Researcher: The target is Nex18 symbiotically induced protein, from Chitinophagaceae.

Target sequence: MYLIPAKGNLVEVAQANPDFSYLVAAVLRASTGATNIAGVLTSAGPFTLFAPTNSAFIDAGFATIDDINAADPDVLAAILTYHVVAGRVFSSDLTNDATPATANGQTVTIGISGSGATVKGMANATASNITAANIMARNGVVHVIDKVLLPQ

Starting minibinder: SNMRRFMKFFQKFIREYKEEGGSRSPEEMEREFRRYLEREGDFSEEEREMFMNKGRSIMRNMQ

Predicted starting complex, target first:
Amino acid sequence: MYLIPAKGNLVEVAQANPDFSYLVAAVLRASTGATNIAGVLTSAGPFTLFAPTNSAFIDAGFATIDDINAADPDVLAAILTYHVVAGRVFSSDLTNDATPATANGQTVTIGISGSGATVKGMANATASNITAANIMARNGVVHVIDKVLLPQ
Amino acid sequence: SNMRRFMKFFQKFIREYKEEGGSRSPEEMEREFRRYLEREGDFSEEEREMFMNKGRSIMRNMQ
């Protein structure tokens, strides 16, 4: 038996899932500004992406795709770079209270308990739940989260 | 929610700040955002501090 190849790069994996349509719009809009986040996420990496769902973006203040397309690209890039960690960090690599650094340079905080795994941004009031983990991309891994992470 | 109110308000500020030719300096942006919040009469002191903290966070991370 051979391994099934990873589907695509991180952007292509996100594009294939309709619950990431807001994330894809944000990546594309952000890339029209000073930071080519799409170029980063399609590069060799590897990277770990904490990928917020559409409902997470709505809760963060982006009620529609049109709101994302009208958002300031550099605001979106500041947020999105906080969702990227260098390397392939599988859920089995996460330990409670770990503070991995993001591409933005600031850390997020990992929570591990009997009820599941979380990731918390420094400016978030509550932790984001990791609702699905270890989605493989050619250049990294995706963890699905239910809140947009906010840096300090 | 407070997060939805913040983001909508903050995006409006950033759009207007850039349209007026404001500098990319985080210090200038923070100062102008504080002034913008003070002009908006509907916020409590606690809400203004919360918005200022969240806005400062994003502005310091912008390129």

Modeller: All structures and binding effects here are computational predictions, with no experimental measurement behind them.

Researcher: The first trial is Lys54Ile, in the binder's third helix. How does it fare?

Modeller: It underperforms the starting design in silico by a wide margin. Lys54 only grazes the target's Ala123, yet with isoleucine the binder cannot be placed reliably. So faint a contact does not explain the loss, and the starting design remains the incumbent.

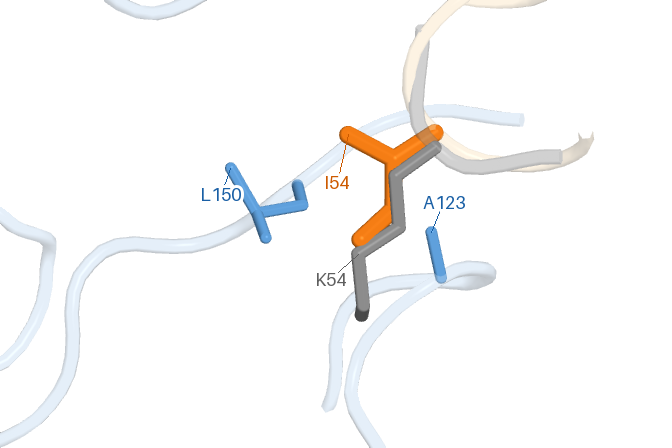
Lys54Ile laid onto the earlier design's pose near target Ala123 and Leu150, with the old side chain gray, the new one orange and target residues blue. The close-ups each come from a single predicted structure, whose polar contacts are dashed; only those that persist from model to model count as bonds in the text.

Researcher: What about Met3Glu, in the first helix?

Modeller: That substitution is expected to enhance affinity, and it becomes the incumbent. Methionine lies against the target's Ala60 and Leu150, whereas glutamate touches Asp59 and Ala60. An acid beside another acid is hardly an obvious advantage, so the contacts leave the gain unexplained.

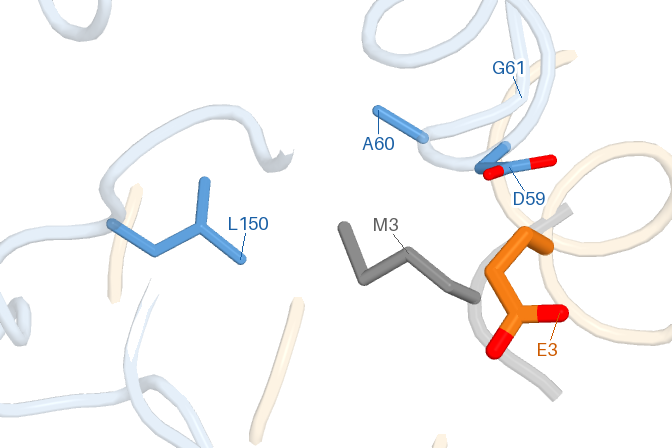
Met3Glu with target Asp59, Ala60, Gly61 and Leu150.

Researcher: With Glu3 carried forward, what does Asn61Met do in the third helix?

Modeller: The variant is predicted to bind far more weakly, with no dependable placement. The binder's Asn61 hydrogen bonds to the target's Asn104, Gln106 and the backbone of Gln152, and rests against Pro151. Methionine lacks the amide that donates and accepts such bonds, which probably removes an anchor.

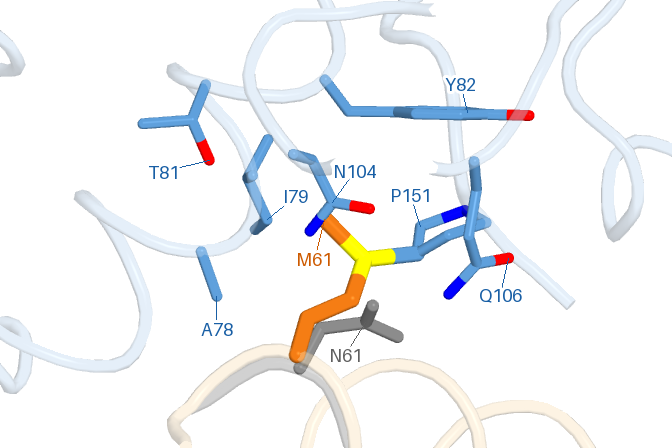
Asn61Met with target residues including Asn104, Gln106 and Pro151.

Researcher: And Met62Ile, in the loop after that helix?

Modeller: It is expected to reduce affinity sharply. Both side chains touch the target's Asp74 and Val75, but the pose shifts. The binder's Glu3 leaves target Asp59 and Ala60, while its Arg4 trades Ala63 for Gly61 and a salt bridge with Asp59. Isoleucine branches close to the backbone and may fit less well than flexible methionine.

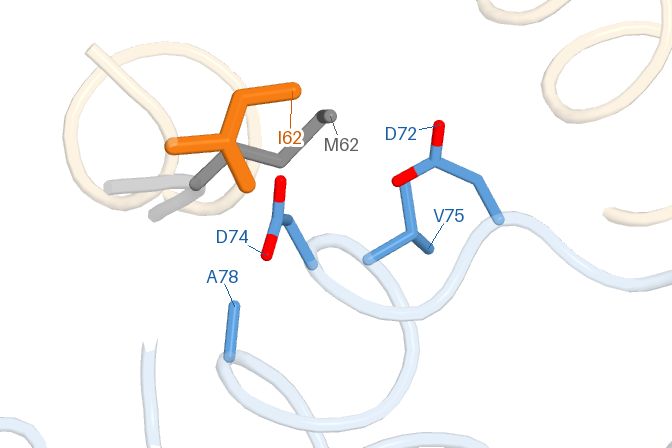
Met62Ile with target Asp72, Asp74, Val75 and Ala78.

Researcher: How does Gln11Leu, in the first helix, compare?

Modeller: It underperforms the incumbent in silico. Gln11 touches the target's Ala71 and hydrogen bonds to the backbone of Asp72. Leucine keeps Ala71 and reaches target Phe62 and Val75, but cannot make that bond, and the binder's Glu3 and Arg4 rearrange as with Met62Ile. The added nonpolar contact apparently fails to compensate.

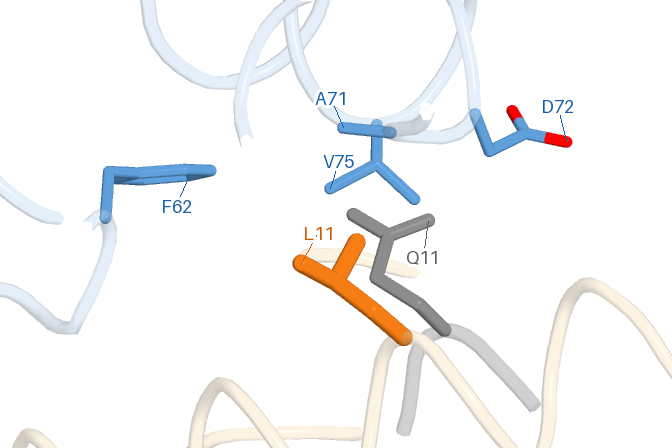
Gln11Leu with target Phe62, Ala71, Asp72 and Val75.

Researcher: What happens with Met62Phe?

Modeller: Much weaker binding is predicted. The ring still meets the target's Asp74 and Val75. Elsewhere, binder Arg24 gains a salt bridge with target Asp74 and binder Gln63 reaches Thr35, while Glu3 loses Asp59. Taken with the isoleucine result, this suggests that a slender, flexible chain suits the site and hydrophobicity alone is insufficient.

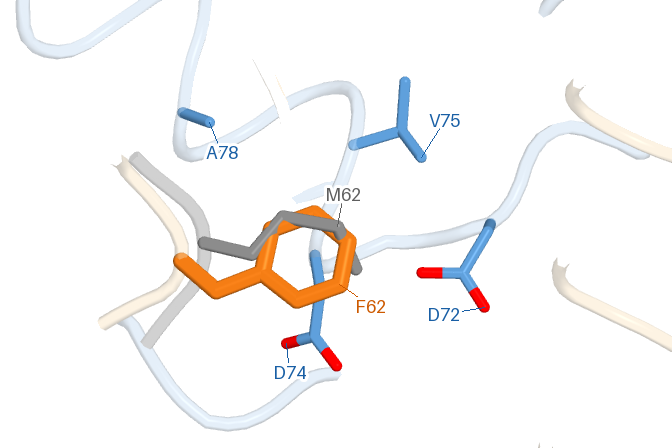
Met62Phe with target Asp72, Asp74, Val75 and Ala78.

Researcher: Next is Gln11Tyr.

Modeller: This one underperforms badly in silico. Tyrosine lies against the target's Ala70 and Ala71, but glutamine's hydrogen bond to the Asp72 backbone is gone, as is the contact between binder Glu3 and target Asp59. Tyrosine has a polar group, though presumably in the wrong place to stand in for the amide.

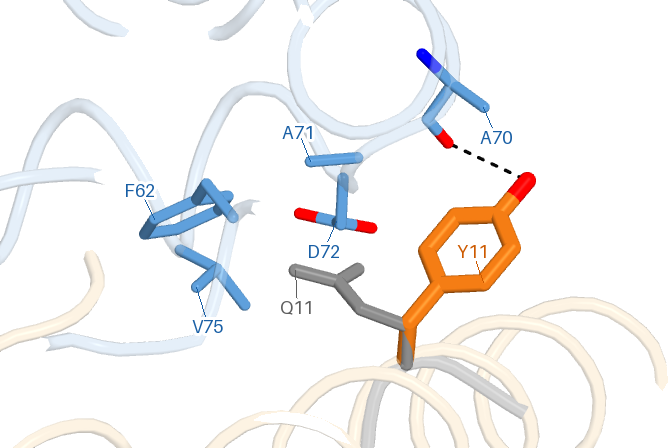
Gln11Tyr with target Phe62, Ala70, Ala71, Asp72 and Val75.

Researcher: What about Ile14Asn, further along the first helix?

Modeller: A large drop in affinity is expected, and the binder's position becomes uncertain. Ile14 sits against the target's Asp72 and Val75. Asparagine is polar and less favorable in a helix, so it likely makes a poor substitute for a hydrocarbon side chain covering valine.

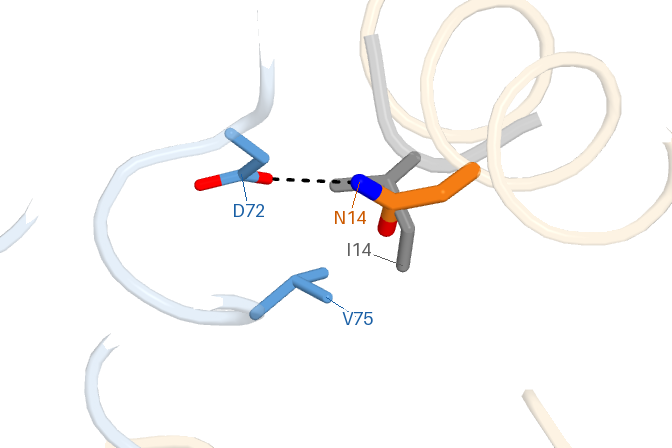
Ile14Asn with target Asp72 and Val75.

Researcher: And Phe10Leu, in the same helix?

Modeller: It is predicted to bind more weakly. Phe10 touches the target's Val75, whereas leucine makes no lasting contact with the target. The binder's Ile14 also loses Val75, which suggests that the ring both reaches the valine and helps hold its neighbor there.

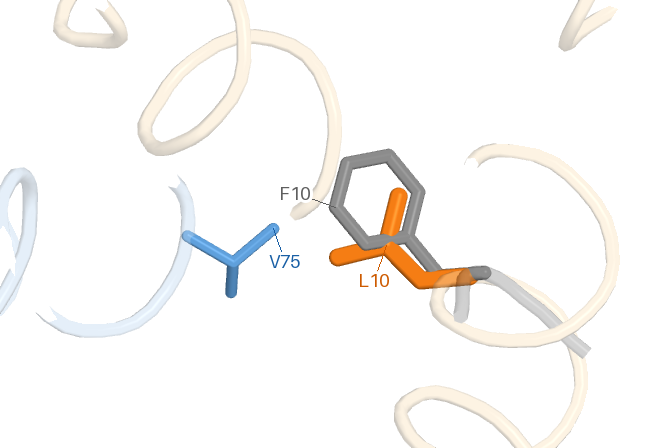
Phe10Leu with target Val75.

Researcher: How does Glu3Leu do?

Modeller: In silico, it underperforms the incumbent. Leucine swaps the target's Asp59 for Leu150 and keeps Ala60, resembling the original methionine. The binder's Arg4 leaves target Ala63 for Gly61, a salt bridge with Asp59 and a hydrogen bond to the Ile58 backbone. Those contacts look attractive, yet both nonpolar residues trail glutamate, for reasons that remain unclear.

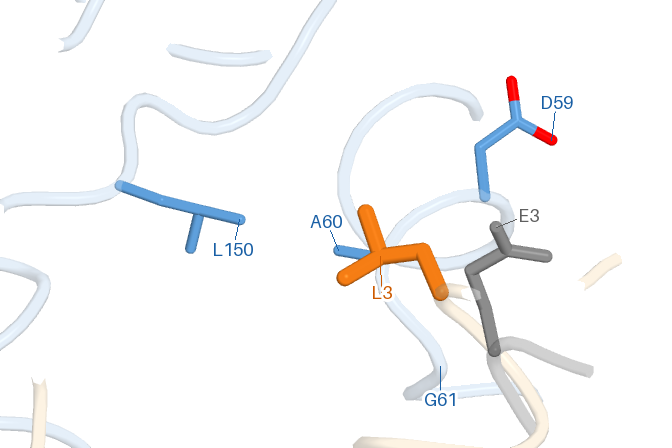
Glu3Leu with target Asp59, Ala60, Gly61 and Leu150.

Researcher: What does Ile14Ala give?

Modeller: The prediction is for far weaker binding. Alanine retains the target's Asp72 but falls short of Val75. Other contacts shuffle, with binder Arg4 and Arg24 gaining salt bridges to target Asp59 and Asp74. Since alanine favors helices, the likelier problem, shared with asparagine, is the loss of nonpolar bulk against Val75.

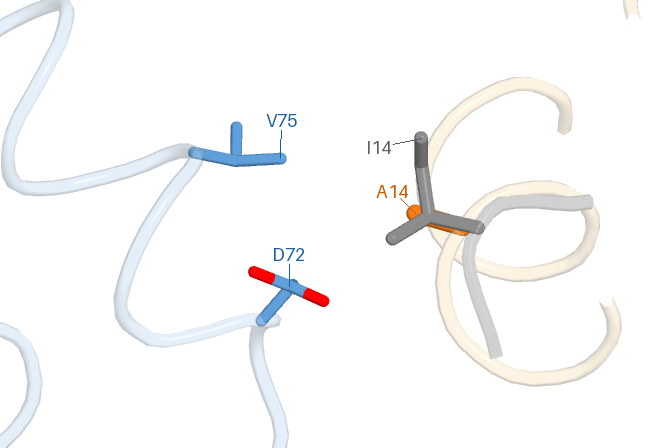
Ile14Ala with target Asp72 and Val75.

Researcher: Then Gln11Arg?

Modeller: That substitution is expected to reduce affinity greatly. Arginine forms a salt bridge with the target's Asp67, hydrogen bonds to the Gly61 backbone, and touches Phe62 and Ala71. Like leucine and tyrosine, however, it gives up the bond to the Asp72 backbone. That particular bond seems to matter more than the new partners.

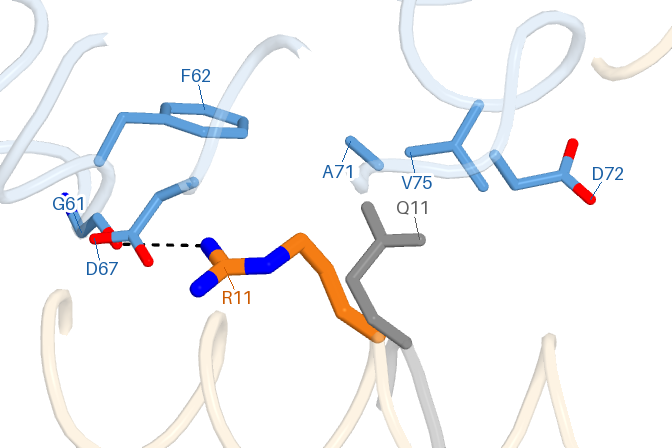
Gln11Arg with target Gly61, Phe62, Asp67, Ala71 and Asp72.

Researcher: What about Phe10Met?

Modeller: It underperforms heavily in silico. Methionine loses the ring's contact with the target's Val75 and finds no consistent replacement. Binder Glu3 and Arg4 also lose target Asp59 and Ala63, although binder Ser57 gains Gln152. As with leucine, a nonpolar chain seems unable to replace the broad, rigid ring.

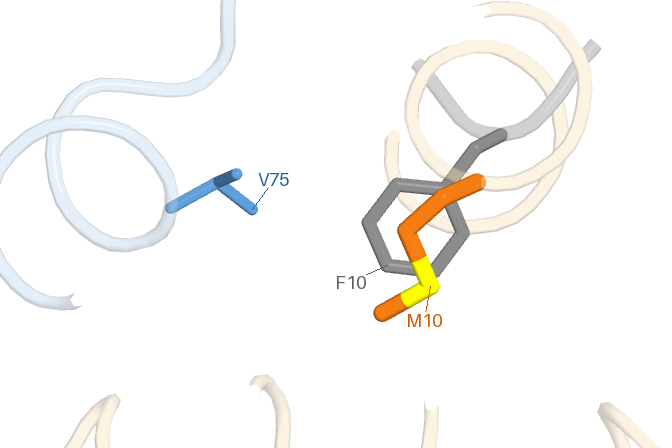
Phe10Met with target Val75.

Researcher: How does Ser57Ile, in the third helix, fare?

Modeller: It is predicted to bind more tightly and becomes the incumbent. Serine hydrogen bonds to the backbone of the target's Pro151, while isoleucine nestles against Pro151 and Ala123. Both offer nonpolar surface, and covering it plausibly repays the lost bond, which may have been worth little in competition with water.

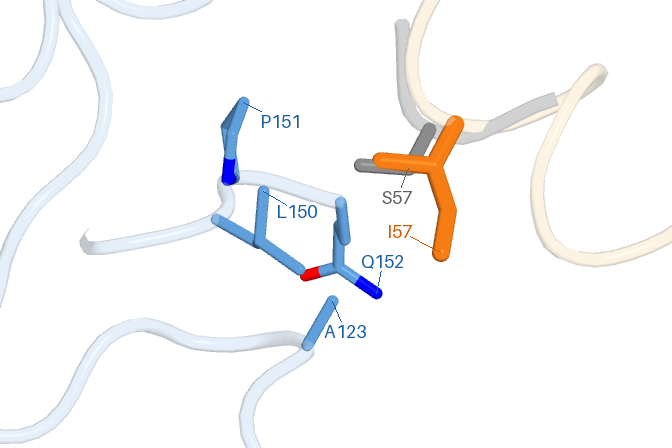
Ser57Ile with target Ala123, Leu150, Pro151 and Gln152.

Researcher: With Glu3 and Ile57 both in place, what does Lys54Ile do?

Modeller: Again it underperforms severely in silico. Lys54 has no persistent target contact here, and the variant has no reliable placement. The contacts offer no explanation, though replacing a charged, helix-friendly residue with a branched, greasy one might disturb the binder itself.

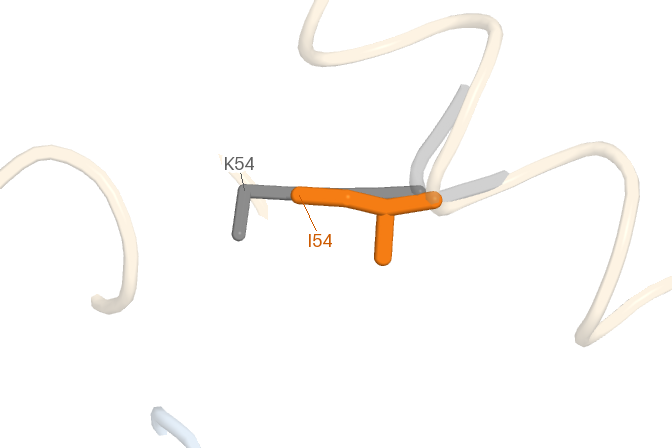
Lys54Ile laid onto the earlier design's pose, with no target residue close enough to be drawn.

Researcher: And Asn61Met on this incumbent?

Modeller: A steep loss of affinity is expected, with the pose again uncertain. The binder's Asn61 still bonds to the target's Asn104, Gln106 and Gln152 backbone in the incumbent. The nearby Ile57 apparently cannot make up for removing that polar network.

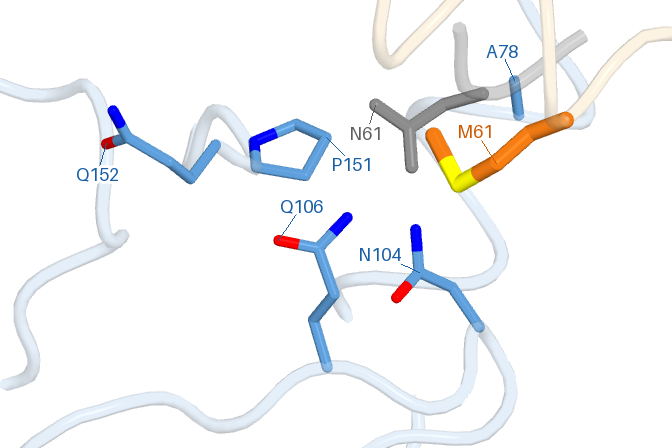
Asn61Met with target Ala78, Asn104, Gln106, Pro151 and Gln152.

Researcher: What about Gln11Leu on the same incumbent?

Modeller: It is predicted to bind much more weakly, a larger setback than before. Glutamine touches the target's Ala71 and bonds to the Asp72 backbone, while the leucine variant now yields no trustworthy pose. The missing bond is again a likely cause, but the contacts do not explain the greater penalty.

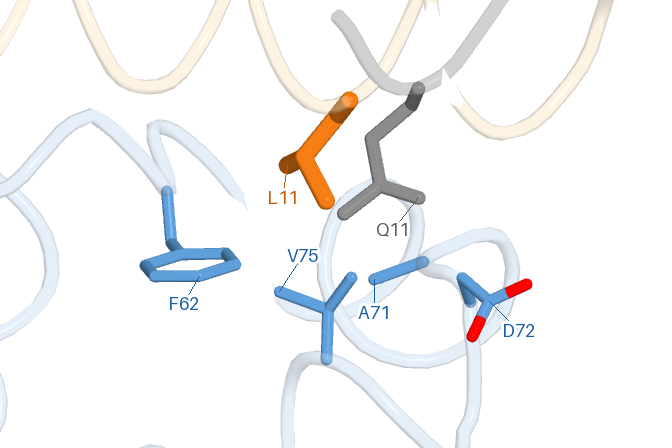
Gln11Leu with target Phe62, Ala71, Asp72 and Val75.

Researcher: Which design is best overall?

Modeller: The one carrying Met3Glu+Ser57Ile. It far outperforms the starting design in silico, and its predicted interface is confident.

Final sequence: SNERRFMKFFQKFIREYKEEGGSRSPEEMEREFRRYLEREGDFSEEEREMFMNKGRIIMRNMQ

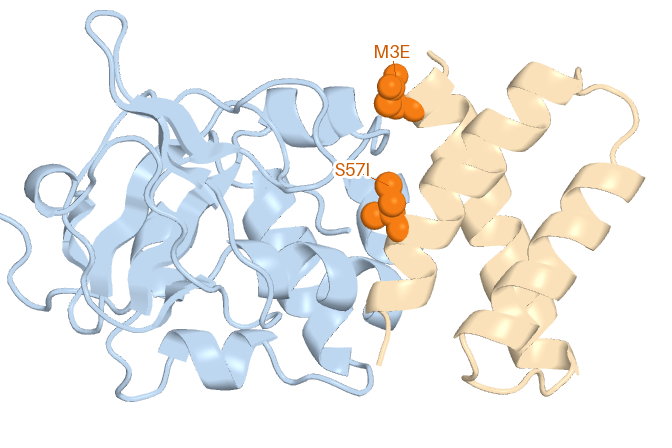
The whole final complex, with the target pale blue, the binder pale orange and the side chains that differ from the start as orange spheres.

Researcher: What does this target want from a binder?

Modeller: The predictions favor nonpolar cover around the target's Val75, supplied by the binder's Phe10, Ile14, Ile58 and Met62. Shape appears to matter: an aromatic ring at position 10, a substantial hydrophobic chain at 14 and a flexible, unbranched one at 62.

They also favor precisely placed amides, with binder Gln11 bonding to the target's Asp72 backbone, and binder Asn61 to Asn104, Gln106 and the Gln152 backbone. Binder position 57 does better with a nonpolar side chain against target Ala123 and Pro151, and position 3 with glutamate than with methionine or leucine.

In the final model, binder Met7 also touches target Gly61 and Phe62, Lys8 forms a salt bridge with target Asp67, and Lys18 does so with Asp72 and Asp74. No trial tests their importance, or that of binder Ile58.

The predictions argue against replacing either amide, trimming the side chains at binder positions 10 and 14, or putting isoleucine at 54. They also caution against chasing extra salt bridges, since several variants gain them and are still predicted to bind more weakly.